Engineer: Which surface of the target does the minibinder cover?

The target is a POTRA domain-containing protein from unclassified Candidatus Eisenbacteria: MALYQGRALRDDRPRRPTGRLRRIARVLGMLALLALLAHLPWQGLRRRLGVVTRIDVEGVHYVPSERVLAIAGLAPGQDLFSLELDRARQALLLHPRVAGAVVEHRWLRGLRVRIQERLPVLLVQHGVPWELDSAGVLLAPLQPGVVADVPLLTGPRFDALPAGAQIRSEPVARGLAWAQALAERELQLSGRVSEVDVSDPSSTGLTLLGGTRVLAPAWPPGTRRLSALRVVLADLERRGTVAEQVDLRFENQVIVQPLEGPKIPRDGPRKG

The starting binder is: RLPLFPDLFILYPINREDYELLGFIVNAGDVDFEDFLREFEEFLEELGEDAQRFFEFTEEDKELLREFLERFRR

Predicted starting complex, target first:
Amino acid sequence: MALYQGRALRDDRPRRPTGRLRRIARVLGMLALLALLAHLPWQGLRRRLGVVTRIDVEGVHYVPSERVLAIAGLAPGQDLFSLELDRARQALLLHPRVAGAVVEHRWLRGLRVRIQERLPVLLVQHGVPWELDSAGVLLAPLQPGVVADVPLLTGPRFDALPAGAQIRSEPVARGLAWAQALAERELQLSGRVSEVDVSDPSSTGLTLLGGTRVLAPAWPPGTRRLSALRVVLADLERRGTVAEQVDLRFENQVIVQPLEGPKIPRDGPRKG
Amino acid sequence: RLPLFPDLFILYPINREDYELLGFIVNAGDVDFEDFLREFEEFLEELGEDAQRFFEFTEEDKELLREFLERFRR
Repeated sequence: MALYQGRALRDDRPRRPTGRLRRIARVLGMLALLALLAHLPWQGLRRRLGVVTRIDVEGVHYVPSERVLAIAGLAPGQDLFSLELDRARQALLLHPRVAGAVVEHRWLRGLRVRIQERLPVLLVQHGVPWELDSAGVLLAPLQPGVVADVPLLTGPRFDALPAGAQIRSEPVARGLAWAQALAERELQLSGRVSEVDVSDPSSTGLTLLGGTRVLAPAWPPGTRRLSALRVVLADLERRGTVAEQVDLRFENQVIVQPLEGPKIPRDGPRKG
Repeated sequence: RLPLFPDLFILYPINREDYELLGFIVNAGDVDFEDFLREFEEFLEELGEDAQRFFEFTEEDKELLREFLERFRR
């Protein structure tokens, strides 16, 4: 019994190779590898490894990826070591439609161009239709006669302003506030509005796609009144009633002037 | 620009979120602001106490309503 266990303990495991010599050999081997790498002809290797093979463009919605690359001065086949990515980023930021840009290396020989595009929320008149983003930045159309499907802002004049100008005037601020309020996820009214008229400082006019006009407060009211507008429009559709005007200026009422009225009694107010 | 029924409007009370939204058809042709308010308050009394509180014009809204009704008189 004890003799069998004694044999099991005689495993042929070397206990002590010369650890100091092995450690020194590893250190010398690592230094030799580092020296070999430092001695490589990096000039020729740099040319083969430092050529851009792929450029990924992210964050585009309206500006084509080809245009983004042209503005940045980036193309496949360029030398990575001669590129100044900060210069490319700065060139992108000069474009009126670019709110932010990041140009970075991706993988060994790739570039990633990530832009934050200014997205239009309103149309404006600048001789022809132009666009306006949520920050009040004026955007020229990317193609002649092609603009985003967003409401037209009327009242202020833009004809003298260049693309990329940021407009902080009160009428523009009101128009942007209305565009934002109409786009609220729970309301989703912006798809039903074709025009936001801020020409009157005391009130804002909205024109719906059906031609109905909404006479509204200068600034967007609270969610209660905006929700009420949506519900009133739904009720008018249920009734088959076409409204000429909807007056949203009252605190506790919405008043509708129908274009084609239901039959009514002549004796004052009644339930419809 | 001209409505087909210039003397008619639909009034939606919205001061309560938990009530069914009801439109009231109103003929404003030959009445002035004071007569309209009196007739409308009398109408609301027939509907009951809840309707009276449900339909409440603020003082600012009364001036807007006067301007609105002046349009119908012309």

Analyst: It covers a strand, Q253 to P258, the preceding loop around F250, and a helical face from R224 to R239. Residues numbered above 200 are the target's, and those up to 74 are the binder's. All structures and effects here come from computation, with no experimental measurement.

Engineer: What does the first step, I14Y with N15R, do?

Analyst: The pair is predicted to destabilize the complex. In the starting binder, loop residue I14 nestles against A228 and V254, while N15 grazes R224. Larger side chains may crowd this spot, but the variant has no reliable placement to confirm that.

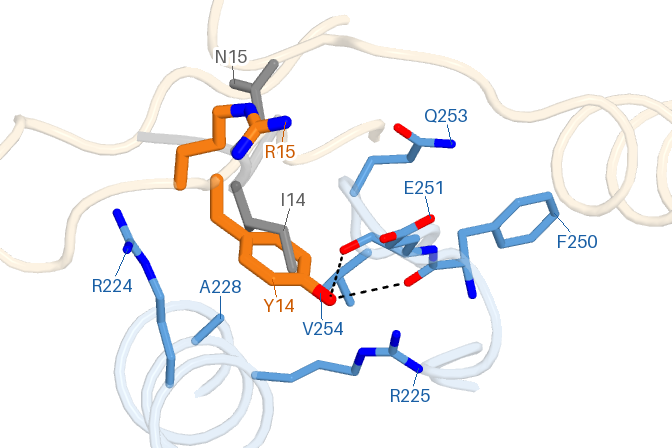
I14Y and N15R near R224, A228 and V254, with old side chains gray, new ones orange and target residues blue. Each close-up shows one of several predicted models, with close polar atoms joined by dashes; some don't hold up in repeat predictions, and the text doesn't count them.

Engineer: And F55T with D61K?

Analyst: The modelled interface deteriorates. D61, in the third helix, originally lies against F250 and hydrogen-bonds to the E251 backbone, whereas F55 only brushes Q253. Losing that bond could matter, though the new arrangement is uncertain.

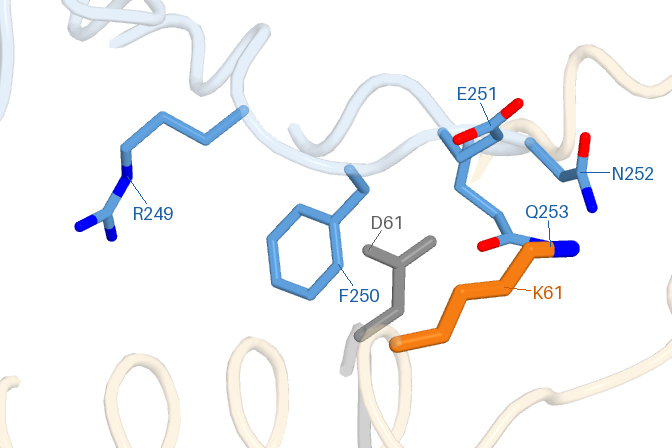
D61K, laid onto the earlier pose, beside F250 and E251.

Engineer: How about I10D with I25L?

Analyst: This is predicted to destabilize the complex severely, leaving no trustworthy pose. I10 pairs its backbone with V256, while I25, on the second strand, hardly meets the target. Aspartate suits strands poorly and may disturb the pairing, but its effect is not isolated.

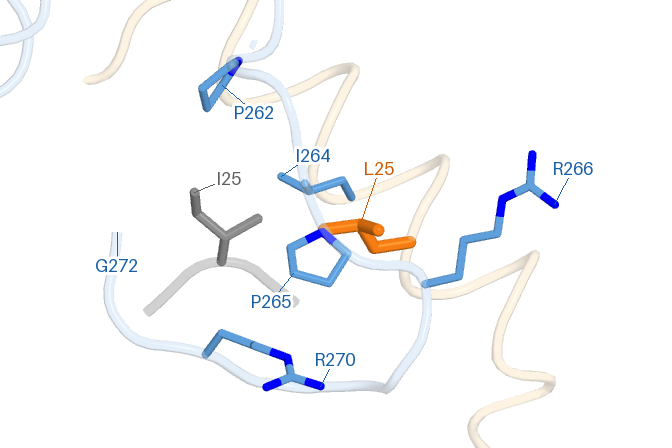
I25L, laid onto the earlier pose, near P262 and I264.

Engineer: What about I14V alone?

Analyst: The modelled interface improves, making this the current lead. Valine keeps the backbone bond to N252 and the contact with A228. It gives up touching V254 and hydrogen-bonding to R224, and rests against R224 and R225. A smaller branched side chain seems to fit better beside this helix.

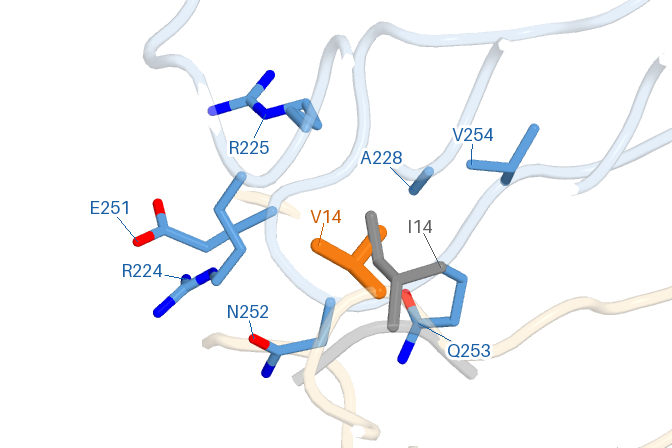
I14V among R224, R225, A228 and N252.

Engineer: What comes of L4V, N15T, E39Q and L64I together?

Analyst: The modelled interface deteriorates sharply. In the current lead, L4 pairs with the L259 backbone, N15 hydrogen-bonds to N252, L64 leans on R249 and F250, and E39 has no lasting contact. The variant cannot be placed reliably, so the cause stays open.

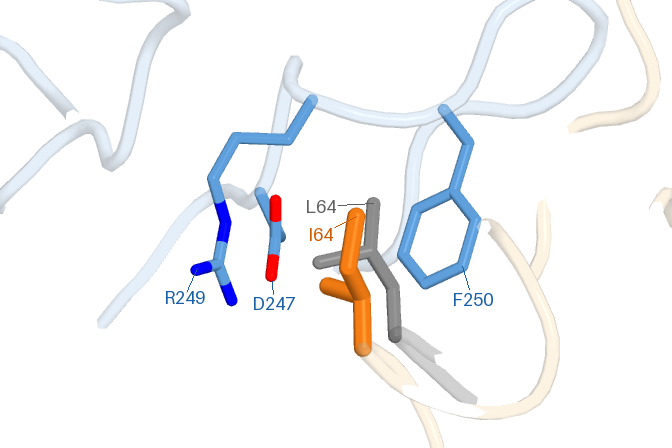
L64I beside D247, R249 and F250.

Engineer: And F43L, T58R, D61E and F72L?

Analyst: The modelled interface is essentially unchanged, so the current lead stays. R58 gains a salt bridge to E251, but E61 brings a like charge near it. Position 43 loses P269 and E56 loses its bond to N252, while L72 still meets Q257. Gains and losses may cancel.

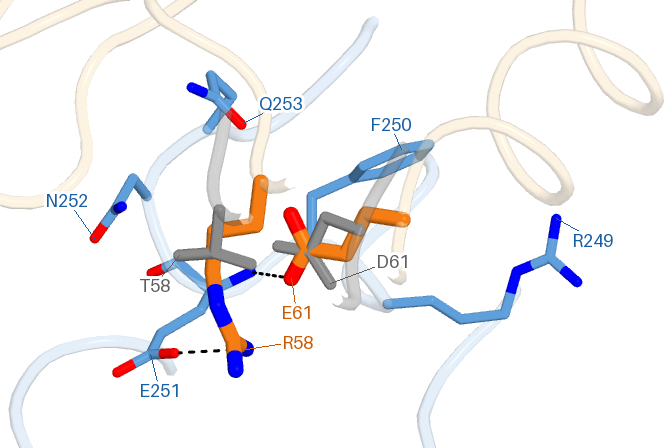
D61E and T58R near F250 and E251.

Engineer: What does G23R do?

Analyst: It is predicted to destabilize the complex greatly. This loop glycine only skims R239, and the variant's pose is unresolved. Charge repulsion or lost flexibility might contribute in this version of the binder.

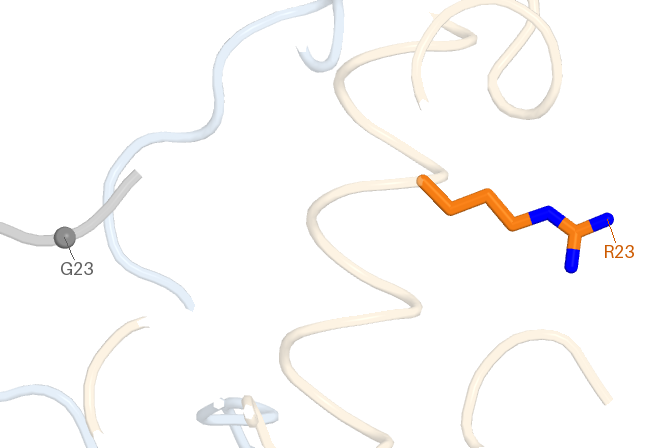
G23R laid onto the earlier pose, with no target residue close enough to draw.

Engineer: How do R1G and F9L fare?

Analyst: They are predicted to stabilize the complex, and both carry forward. Position 1 lets go of L259, while L9, on the first strand, keeps I255 and adds Q257. Elsewhere, F55 settles against Q253 and F68 against D247. Leucine may seat the binder better, though either substitution could be responsible.

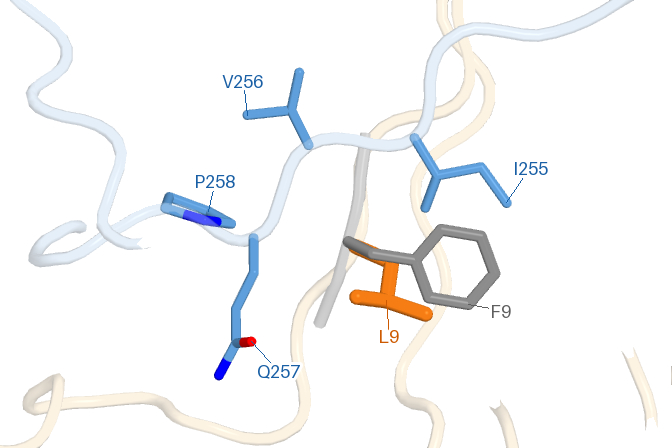
F9L beside I255 and Q257.

Engineer: And I25T?

Analyst: The modelled interface improves, and T25 joins the current lead. Isoleucine only grazes I264, and threonine has no persistent contact. Some interactions elsewhere disappear, including Y12's packing against D235, so the contacts do not explain the gain.

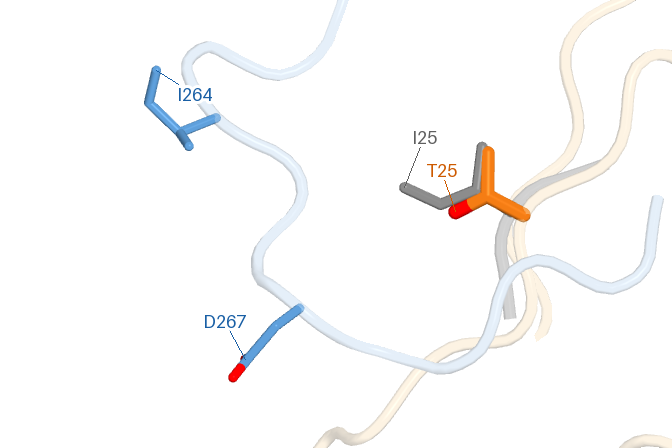
I25T near I264 and D267.

Engineer: What happens with E56K?

Analyst: This charge reversal is predicted to destabilize the complex. The binder loop's backbone keeps its hydrogen bond to N252 but loses the one to Q253, suggesting that lysine shifts the loop.

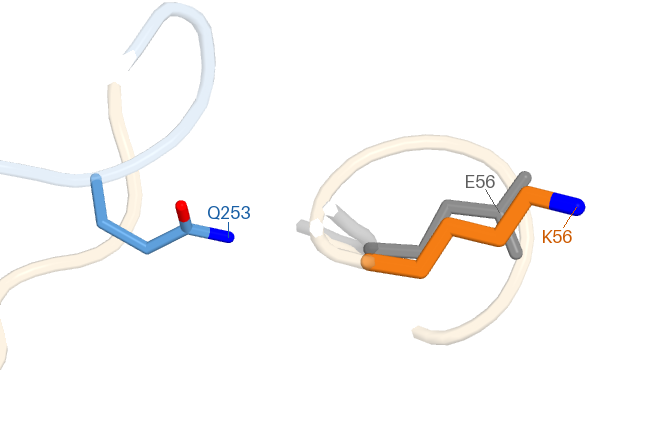
E56K beside Q253.

Engineer: And L2H?

Analyst: The modelled interface deteriorates badly. Leucine has no stable contact, whereas histidine lies along L259 to G261 and hydrogen-bonds to the G261 backbone. F55 loses its packing against Q253, but most changes are added contacts, which leave so large a setback unexplained.

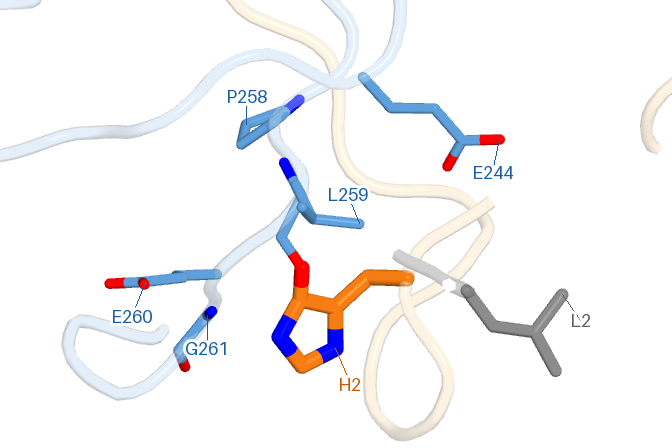
L2H near L259, E260 and G261, with the old binder laid onto the new pose.

Engineer: What about the step combining P6N, L8W, G23R and E39L?

Analyst: It is predicted to stabilize the complex, and all four enter the current lead. Where proline only brushed Q257, N6 hydrogen-bonds to the backbone of P258 and L259. W8 keeps leucine's contacts with P258 and P262 and adds G261. R23 forms a salt bridge with D235 despite lying against the like-charged R239, and L39 has no lasting contact. G23R alone was harmful earlier, so its effect may depend on its surroundings, or the other substitutions may outweigh it.

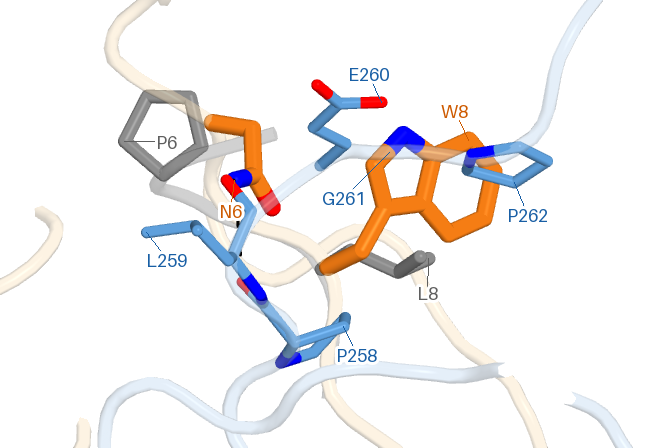
L8W and P6N along P258 to P262.

Engineer: What does D61E do on its own?

Analyst: It is predicted to destabilize the complex strongly. Glutamate keeps the F250 contact and the bond to the E251 backbone, but its longer reach puts negative charge near E251. T58 loses E251, E56 loses its bond to N252, and L9 loses I255. Repulsion is a plausible cause, perhaps offset by R58 in the earlier combination.

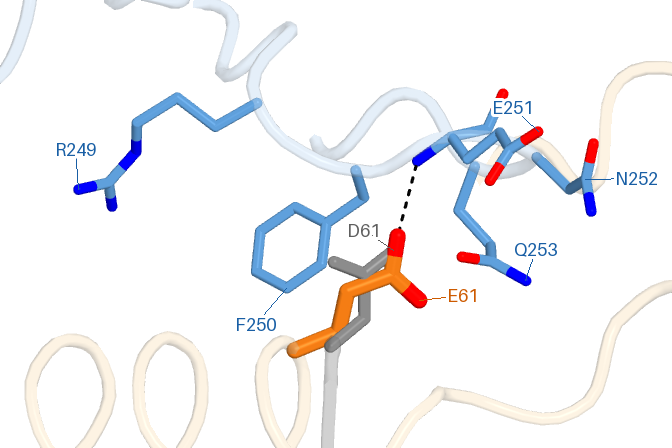
D61E beside F250, E251 and N252.

Engineer: And F57P?

Analyst: The modelled interface deteriorates. Phenylalanine covers F250 and Q253, while proline scarcely reaches Q253. Neighbouring F55 and E56 lose backbone bonds to the target, so proline probably reshapes the loop as well as removing aromatic packing.

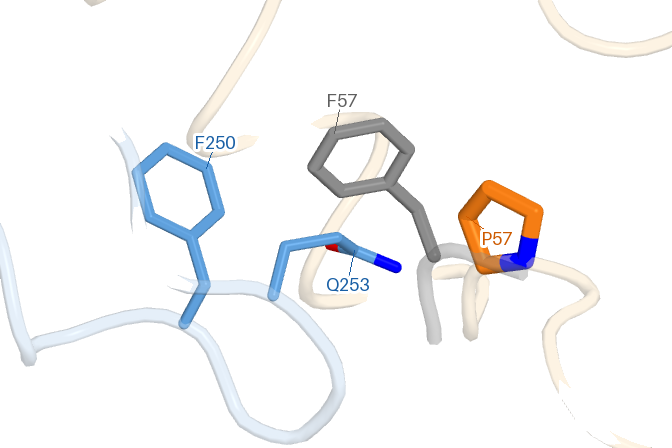
F57P beside F250 and Q253.

Engineer: How about L9V, Y12N, V14E and F68R?

Analyst: Together they are predicted to destabilize the complex severely, and no dependable pose emerges. In the current lead, L9 and F68 meet I255, Y12 lies against V232 and L236, and V14 touches A228. Smaller or more polar replacements probably undermine that hydrophobic packing, though none can be singled out.

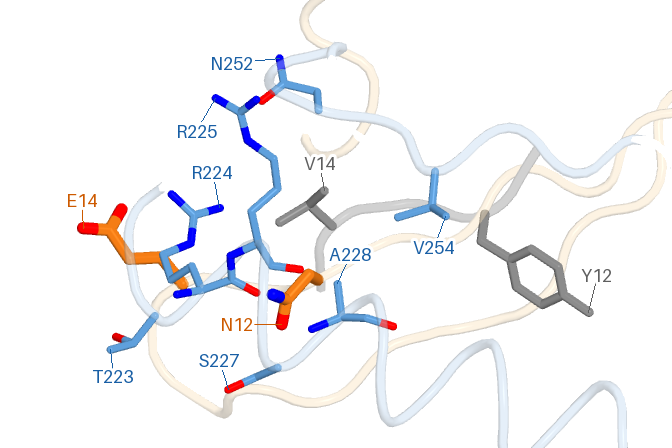
Y12N and V14E, laid onto the earlier pose, near R224, A228 and V254.

Engineer: Which design comes out best overall?

Analyst: The one carrying R1G, P6N, L8W, F9L, I14V, G23R, I25T and E39L, whose modelled interface improves greatly over the start: GLPLFNDWLILYPVNREDYELLRFTVNAGDVDFEDFLRLFEEFLEELGEDAQRFFEFTEEDKELLREFLERFRR

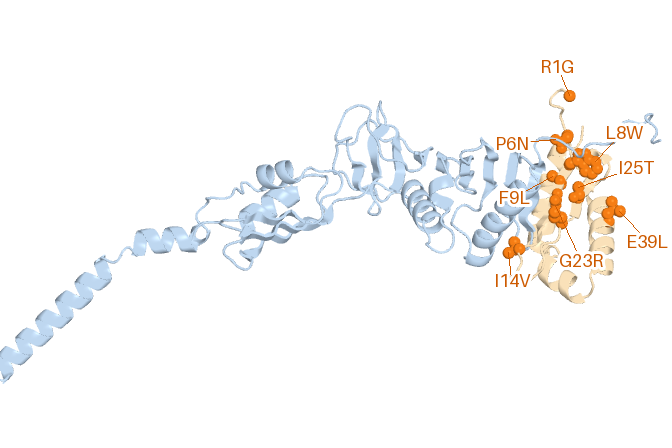
The final complex, with the target pale blue, the binder pale orange and side chains differing from the start as orange spheres.

Engineer: So what does this target want from a binder?

Analyst: The predictions favor backbone pairing of binder positions 10, 12 and 14 with the target's V256, V254 and N252. Around that, they favor a compact valine at 14, hydrophobic side chains at 9 to 11 and 68, and Y12 hydrogen-bonded to D235. F57, L64 and L65 cover F250, with a short aspartate at 61 bonding to the E251 backbone. N6, W8 and R23 extend the interface, but have support only in combination.

They disfavor proline at 57, lysine at 56, histidine at 2 and an uncompensated glutamate at 61. Less certainly, they also argue against charge at 10 and bulk or charge at 14.